# Substitutions in a minibinder against a bacterial twin-arginine translocation pathway signal protein

The binder covers a target loop and the start of the following helix, a largely hydrophobic patch bordered by arginines. The target is a bacterial protein annotated as twin-arginine translocation pathway signal, and the binder has 63 residues, with three strands and two helices. All structures and binding effects here are computed, and none is measured.

Target sequence: MDREAISDGHAGLSRRAFLRGALAAGAGLLLCPVPQSVRAAVPPVRRRLAFYHTHTEKNLELTYAIGRIYNPVAMNQLNAYLGDFRTGEIHPIDPQLMDILWALQKRIGGRGVFSVISGYRSPHTNAALKRRSRGVAGNSLHMQGKAIDVRFSEVASEALRDYAIDLQAGGVGFYPDSDFVHLDTGRVRTW

Starting binder: MKYDFSFREFYDEDTGIIRIEYNVFDDEGSTKFTNDEFFDWLEENYDEIDIDELIKELEKLEQ

A model of the two together, with the target as the first chain:
């Protein structure tokens, strides 16, 4: 059975889209108010992100959402990509974390690449990092798939931090010596 | 409700990847989409879909 040969999408399920286009053109006449439902269809926003992982050296670019709908295949790819590369463990990534990154990209005005320093951290990895650095929390949101440490190709990390603070979307930490910004989906806070 | 949905996960033995079959029903029958086909169809038909019901069906896959 050949599912890839479903070729007749425009004839079946899409016919009403053509009729709405024609109706909208006709509804431009002066004497009749256009009903809001005919005029107001707004196309859903495609949300696309591009990544480079500083540890695995792999690239990933994908559309992870359309409108309110997250693409489950894309999110599974992100879960694996942002997994704990030291242990191989994978944890679901909070889809709202991707929305923070997309909002930053949109606010900055340029399509770019997020360089990933850290995504999900297993408890083992987090404990090991905590022993080496005072900056690692014992109950880090990285262990919940709710945090990411990044640079962005289009601005310096200080500017990325400032954009992220202005979003008011979660926690923002700035690490100038290591040159990255921590972003999370927790309570709005900065450090 | 113009569309009904029945989504199913399955394991692709050739690639080792979990894939999703998107089965979409309307008054005239059903269509089975791959992931890429479904999301192209979704973008084109977004304003005709009960998005809350779509979210509920997608949430079943995460269980």
């Amino acid at each position: 059975m050949d599912r890839e040969a479903i070729s007749d999408g425009h004839a079946g399920l899409s016919r009403r889209a053509f009729l709405r286009g024609a109706l909208a053109a006709g509804a431009g006449l002066l004497l009749c108010p256009v009903p809001q439902s005919v005029r107001a269809a707004v196309p859903p926003v495609r949300r696309r992100l591009a990544f480079y992982h500083t540890h695995t050296e792999k690239n990933l670019e994908l559309t992870y959402a359309i409108g309110r709908i997250y693409n489950p295949v894309a999110m599974n790819q992100l879960n694996a990509y942002l997994g704990d590369f030291r242990t191989g463990e994978i944890h679901p990534i909070d889809p709202q974390l991707m929305d923070i990154l997309w909002a930053l990209q949109k606010r900055i005005g340029g399509r770019g690449v997020f360089s990933v320093i850290s995504g999900y951290r297993s408890p083992h990895t987090n404990a090991a990092l905590k022993r080496r650095s005072r900056g690692v929390a014992g109950n880090s949101l990285h262990m919940q798939g709710k945090a990411i440490d990044v640079r962005f190709s289009e601005v310096a990390s200080e500017a990325l931090r400032d954009y992220a603070i202005d979003l008011q979307a979660g926690g923002v930490g700035f690490y100038p010596d290591s040159d990255f910004v921590h972003l999370d989906t927790g309570r709005v806070r900065t450090w | 409700m113009k569309y009904d949905f029945s989504f199913r996960e399955f394991y692709d033995e050739d690639t080792g990847i979990i894939r999703i079959e998107y089965n979409v029903f309307d008054d005239e029958g059903s269509t089975k989409f791959t992931n890429d086909e479904f999301f192209d169809w979704l973008e084109e038909n977004y304003d005709e879909i009960d998005i809350d019901e779509l979210i509920k069906e997608l949430e079943k896959l995460e269980q």

At the outset, binder F39 in helix 1 lies against target I66, I69, Y70, N71 and P72. Binder L42, I51, L54, I55 and L58 gather around target I69, while binder E43 and D52 form salt bridges with target R46 and R68, respectively. Each variant is built on and compared with the baseline, the best design so far.

1. The variant combines Y3→R, T31→S, I51→K and L58→H. In helix 2, I51 touches target R68 and I69, and L58 touches I69. T31 in strand 3 grazes target L13, and loop residue Y3 has no lasting partner. Predicted affinity falls sharply, and the baseline stays. No reliable pose emerges, plausibly because polar side chains disrupt the hydrophobic cover over target I69, though no substitution is isolated.

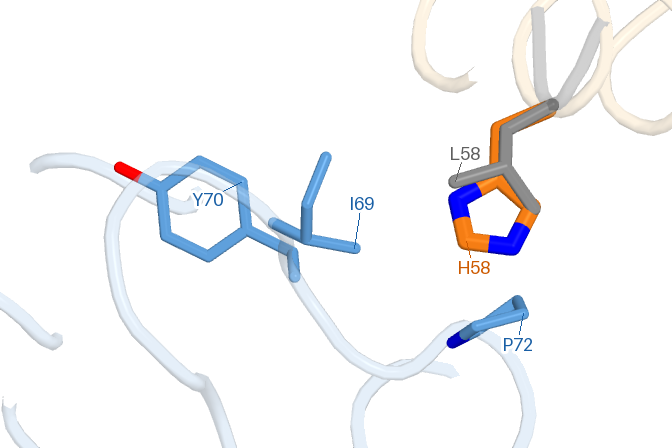
L58→H near target I69, Y70 and P72, with the old side chain gray, the new one orange and target residues blue. The close-ups each come from a single predicted structure, whose polar contacts are dashed; the description keeps to bonds found in a majority of the models.

2. R8→I replaces a strand 1 residue with no persistent target contact. The modelled complex is more stable, and this becomes the baseline. I8 also stays off the target, but the pose shifts: binder I18 reaches target N76, binder I20 meets target V73, and binder D40 pairs with target R46. The effect is presumably indirect, perhaps through isoleucine's preference for strands.

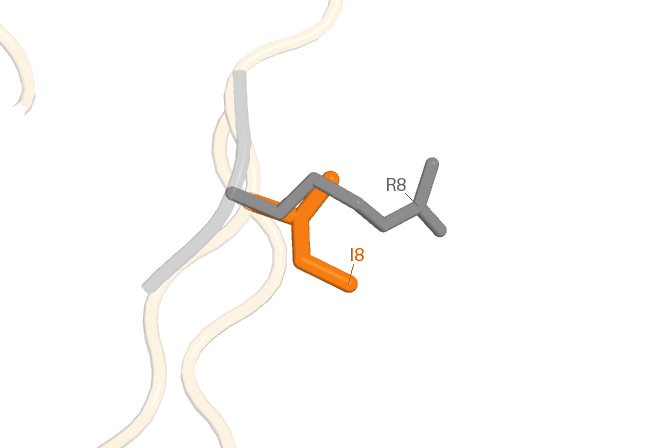
R8→I, with no target residue near enough to draw.

3. D36→E lengthens an acidic side chain in helix 1 that does not engage the target. It is predicted to roughly preserve affinity and is not kept. The pose shifts, but E36 finds no partner either, which probably explains the indifference.

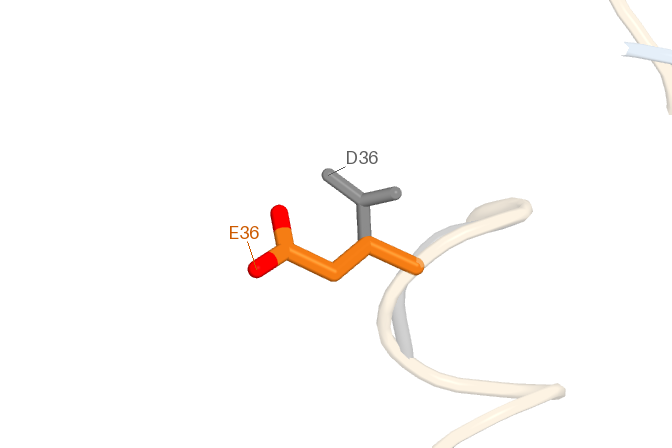
D36→E, with no target residue within drawing range.

4. Y46→Q and I51→T come together. Y46 in helix 1 rests on target P44 and G67 and hydrogen-bonds to the R68 backbone, while I51 touches target R68 and I69. The predicted change in binding is a large decrease, and the baseline stands. The binder cannot be placed with confidence. Both replacements are smaller and more polar, so lost packing against the target loop is a likely cause.

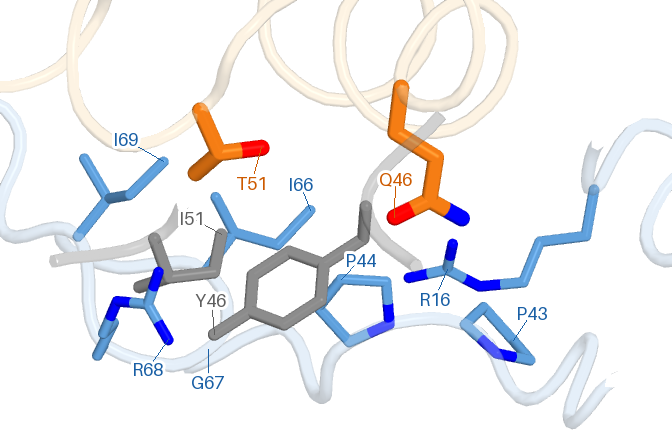
Y46→Q and I51→T near target P44, I66, G67, R68 and I69.

5. Here the substitutions are Y46→P, I49→V, I51→E and I55→E. Y46 and I51 hold the contacts just described, I55 in helix 2 touches target I69, and loop residue I49 has no regular contact. This is likely a far poorer binder and is dropped. No dependable pose results. Proline may distort helix 1, and a charge at position 51 may spoil packing, but their effects cannot be separated.

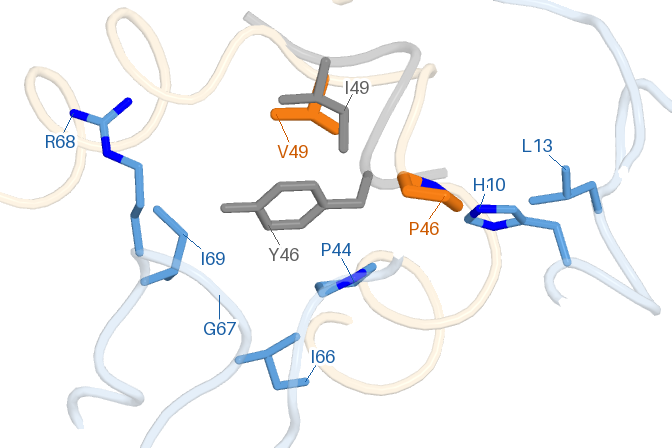
Y46→P and I49→V near target P44, I66, G67, R68 and I69.

6. F39→E changes the ring that lies on target I66 and I69 through P72. Computed affinity falls steeply, so F39 stays. The model no longer settles on a pose. This single substitution shows that the position matters, probably because a carboxylate is costly to bury and cannot replace the ring's broad nonpolar face.

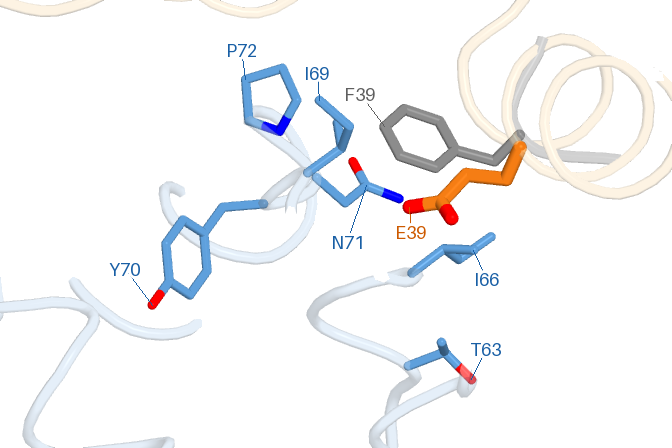
F39→E beside target I66, I69, Y70, N71 and P72.

7. E43→Y, E48→W and L58→M are combined. In helix 1, E43 touches target P44 and pairs with R46, whereas E48 has no stable contact. L58 lies on target I69 and P72. The complex is predicted to be much less stable, and the baseline is retained. Its geometry is uncertain. Losing the salt bridge may contribute, as may the added aromatic bulk.

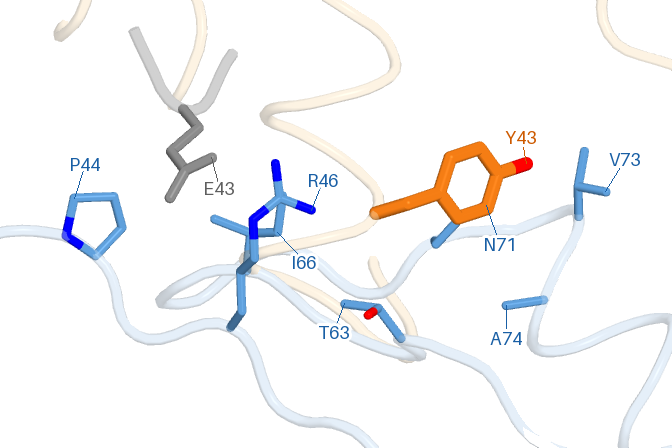
E43→Y near target P44, R46 and I66.

8. N35→Q, F39→Q, E43→W and I55→W all alter interface residues. N35 in helix 1 hydrogen-bonds to target N71 and touches V73, F39 covers the central patch, E43 pairs with target R46, and I55 meets target I69. The set is predicted to reduce affinity greatly and is discarded. The binder docks differently, with Q35 on target R68, Q39 on target Y70, W43 on target P72 and M75, and W55 on much of F39's former site. These contacts apparently cannot replace the original arrangement.

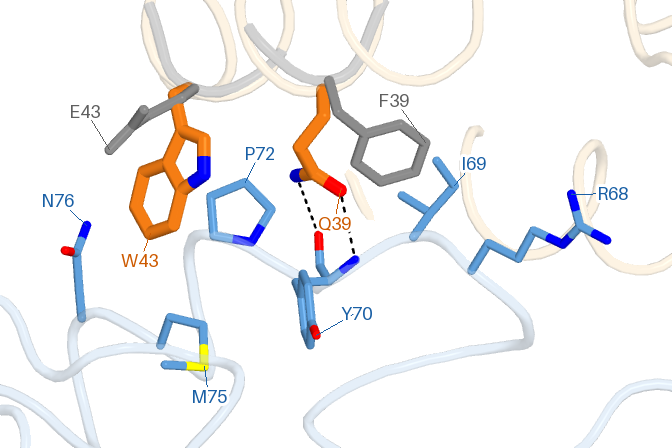
F39→Q and E43→W near target Y70, P72 and M75.

9. The variant carries I18→P, D36→Q, F39→L and I55→E. I18 in strand 2 touches target V73 and N76, with a backbone hydrogen bond to the latter. F39 and I55 share target I69, and D36 has no partner. Predicted binding shows a large decrease, leaving the baseline unchanged. No convincing pose is found. Proline could disturb the strand and leucine could underfill the phenylalanine site, but neither is tested alone.

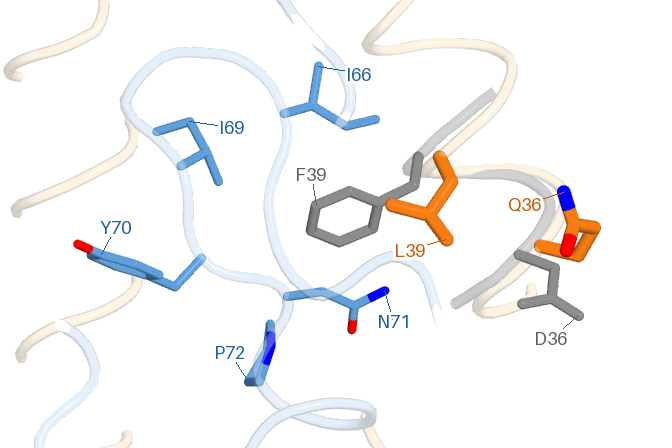
F39→L and D36→Q near target I66, I69, Y70, N71 and P72.

10. I18→Q, I51→L and I55→E replace the isoleucine on target V73 and N76 and the two on target I69. This is likely a better binder and becomes the baseline. Q18 hydrogen-bonds to target N76, L51 preserves the packing, and E55 forms a salt bridge with target R68 while still touching I69. In the shifted pose, binder Y46 gains target I66, binder D40 loses target R46, and binder L58 leaves target I69. The new polar pairings plausibly help. E55 also appears in variants 5 and 9, suggesting that their trouble comes from its companions.

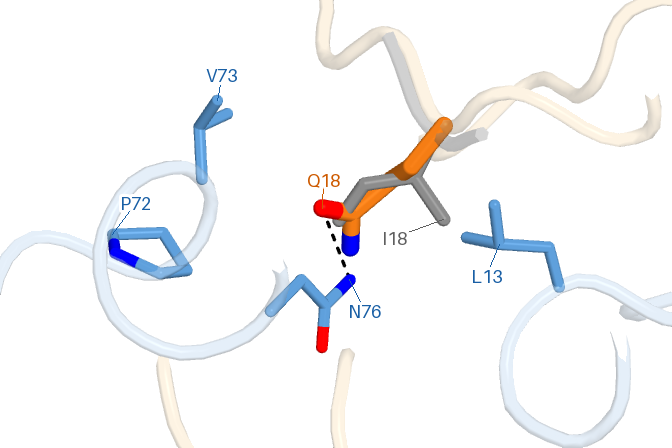
I18→Q near target P72, V73 and N76.

11. E13→K in a loop accompanies R19→N, I20→V and T31→L in the strands. Of the old residues, only I20 consistently touches the target, at P72. Predicted affinity rises, and all four are carried forward. N19 and V20 lie against target V73, and L31 against target L13. As the pose adjusts, binder I17 meets target Q77, binder Q18 makes a backbone hydrogen bond with target N76, and binder D26 pairs with target R16. Fuller engagement of the strands probably explains the gain, though no one substitution can be credited.

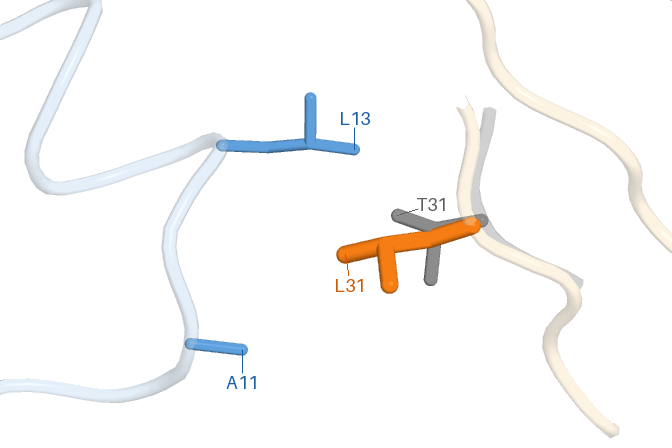
T31→L near target A11 and L13.

12. Y3→K, I17→D, Q18→T and E55→R are introduced together. Y3 brushes target A17, I17 lies on target N76 and Q77, Q18 bonds to target N76, and E55 pairs with target R68. The modelled complex is much less stable, so the baseline holds. K3 and D17 lack partners, T18 only skims target N76, and binder N19 and D26 lose target V73 and R16. R55 hydrogen-bonds to the target R68 backbone but brings like charges together. Repulsion and a loosened strand 2 may both contribute.

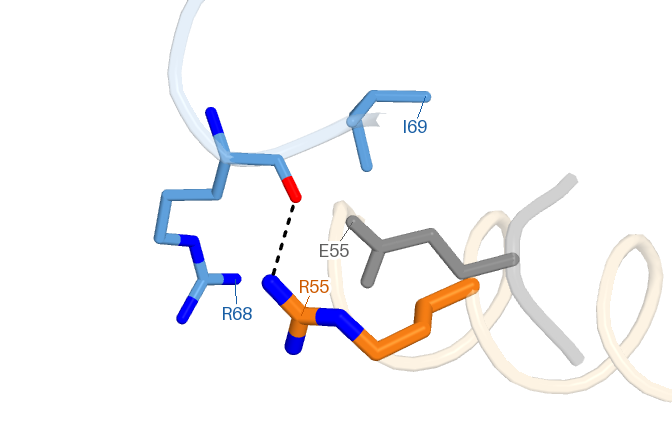
E55→R beside target R68 and I69.

13. N19→S, L31→T and F39→W alter residues touching target V73, L13 and the central patch, respectively. They are predicted to reduce affinity markedly and are not kept. W39 retains phenylalanine's partners and T31 meets target F18, but S19 disengages. Binder I17, Q18 and D26 also lose the interactions gained in variant 11. The larger ring may displace the strands, although either other substitution could be responsible.

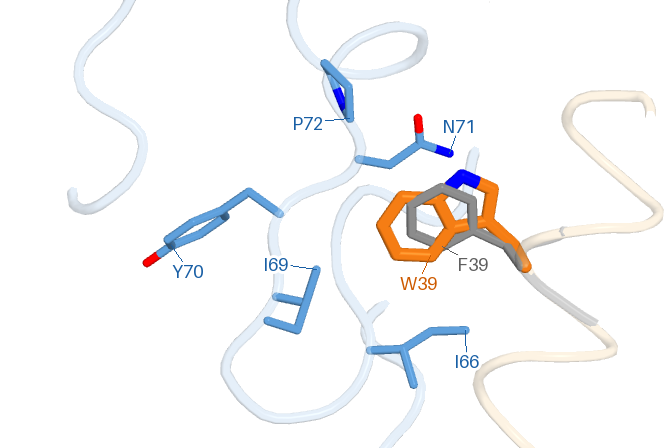
F39→W beside target I66, I69, Y70, N71 and P72.

14. D26→L and E44→V remove two acids. D26 in strand 2 touches target L13 and pairs with R16 and R20, while E44 in helix 1 grazes target S14. Predicted binding shows essentially no change, and the baseline stays. The pose shifts and neither new residue holds a contact, suggesting that those salt bridges contribute little overall.

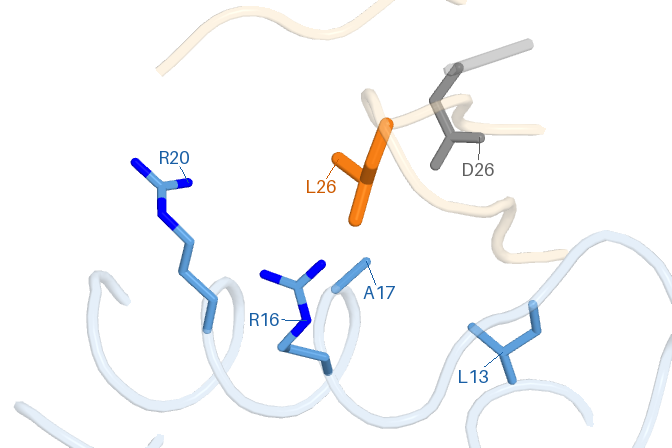
D26→L near target L13, R16, A17 and R20.

15. D26→S and D36→E change the same arginine-paired aspartate and the unengaged one in helix 1. The result is likely a better binder and is adopted. S26 only brushes target F18, and E36 has no partner, but a shift brings binder V24 onto target F18 and binder L31 onto target R15 and F18. That packing may explain the gain. D36→E alone is about neutral in variant 3, which hints at serine, although the baseline there differs.

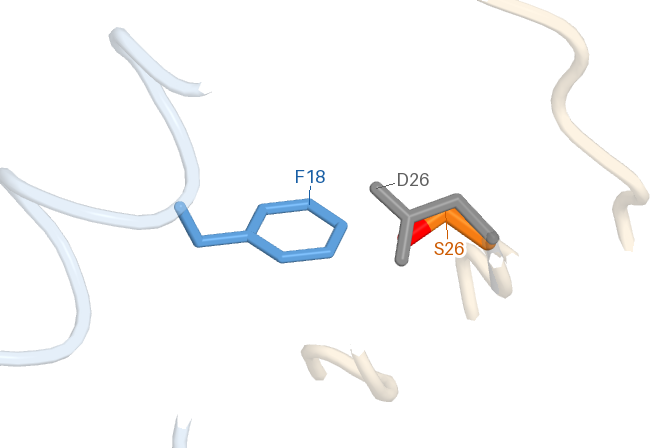
D26→S near target F18.

The best design is variant 15, predicted to bind far better than the start. It carries R8→I, E13→K, I18→Q, R19→N, I20→V, D26→S, T31→L, D36→E, I51→L and I55→E.

Final binder: MKYDFSFIEFYDKDTGIQNVEYNVFSDEGSLKFTNEEFFDWLEENYDEIDLDELEKELEKLEQ

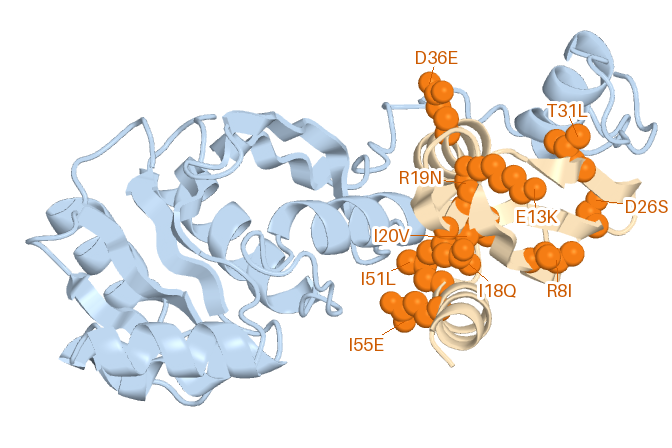
The final complex, with the target pale blue, the binder pale orange and side chains that differ from the start as orange spheres.

The predictions favor a hydrophobic center over target I66 through P72: phenylalanine at binder position 39, tyrosine at 46, and aliphatic side chains at 42, 51 and 54. Around it they favor acids, with binder E43 facing target R46 and binder D52 and E55 facing target R68, while binder N35 hydrogen-bonds to target N71.

The favored designs also engage their strands. Binder residues 17 to 20 run along target V73, N76 and Q77, and nonpolar binder V24, L31 and F33 cover target F18. Isoleucine at binder position 8 appears to help indirectly, whereas salt bridges from position 26 look dispensable.

The clearest thing to avoid is an acid at binder position 39. With less certainty, because the substitutions come in groups, the predictions also disfavor other replacements of F39, polar residues at 51, loss of Y46 or E43, a positive charge at 55, and proline in the contacting strand or helix.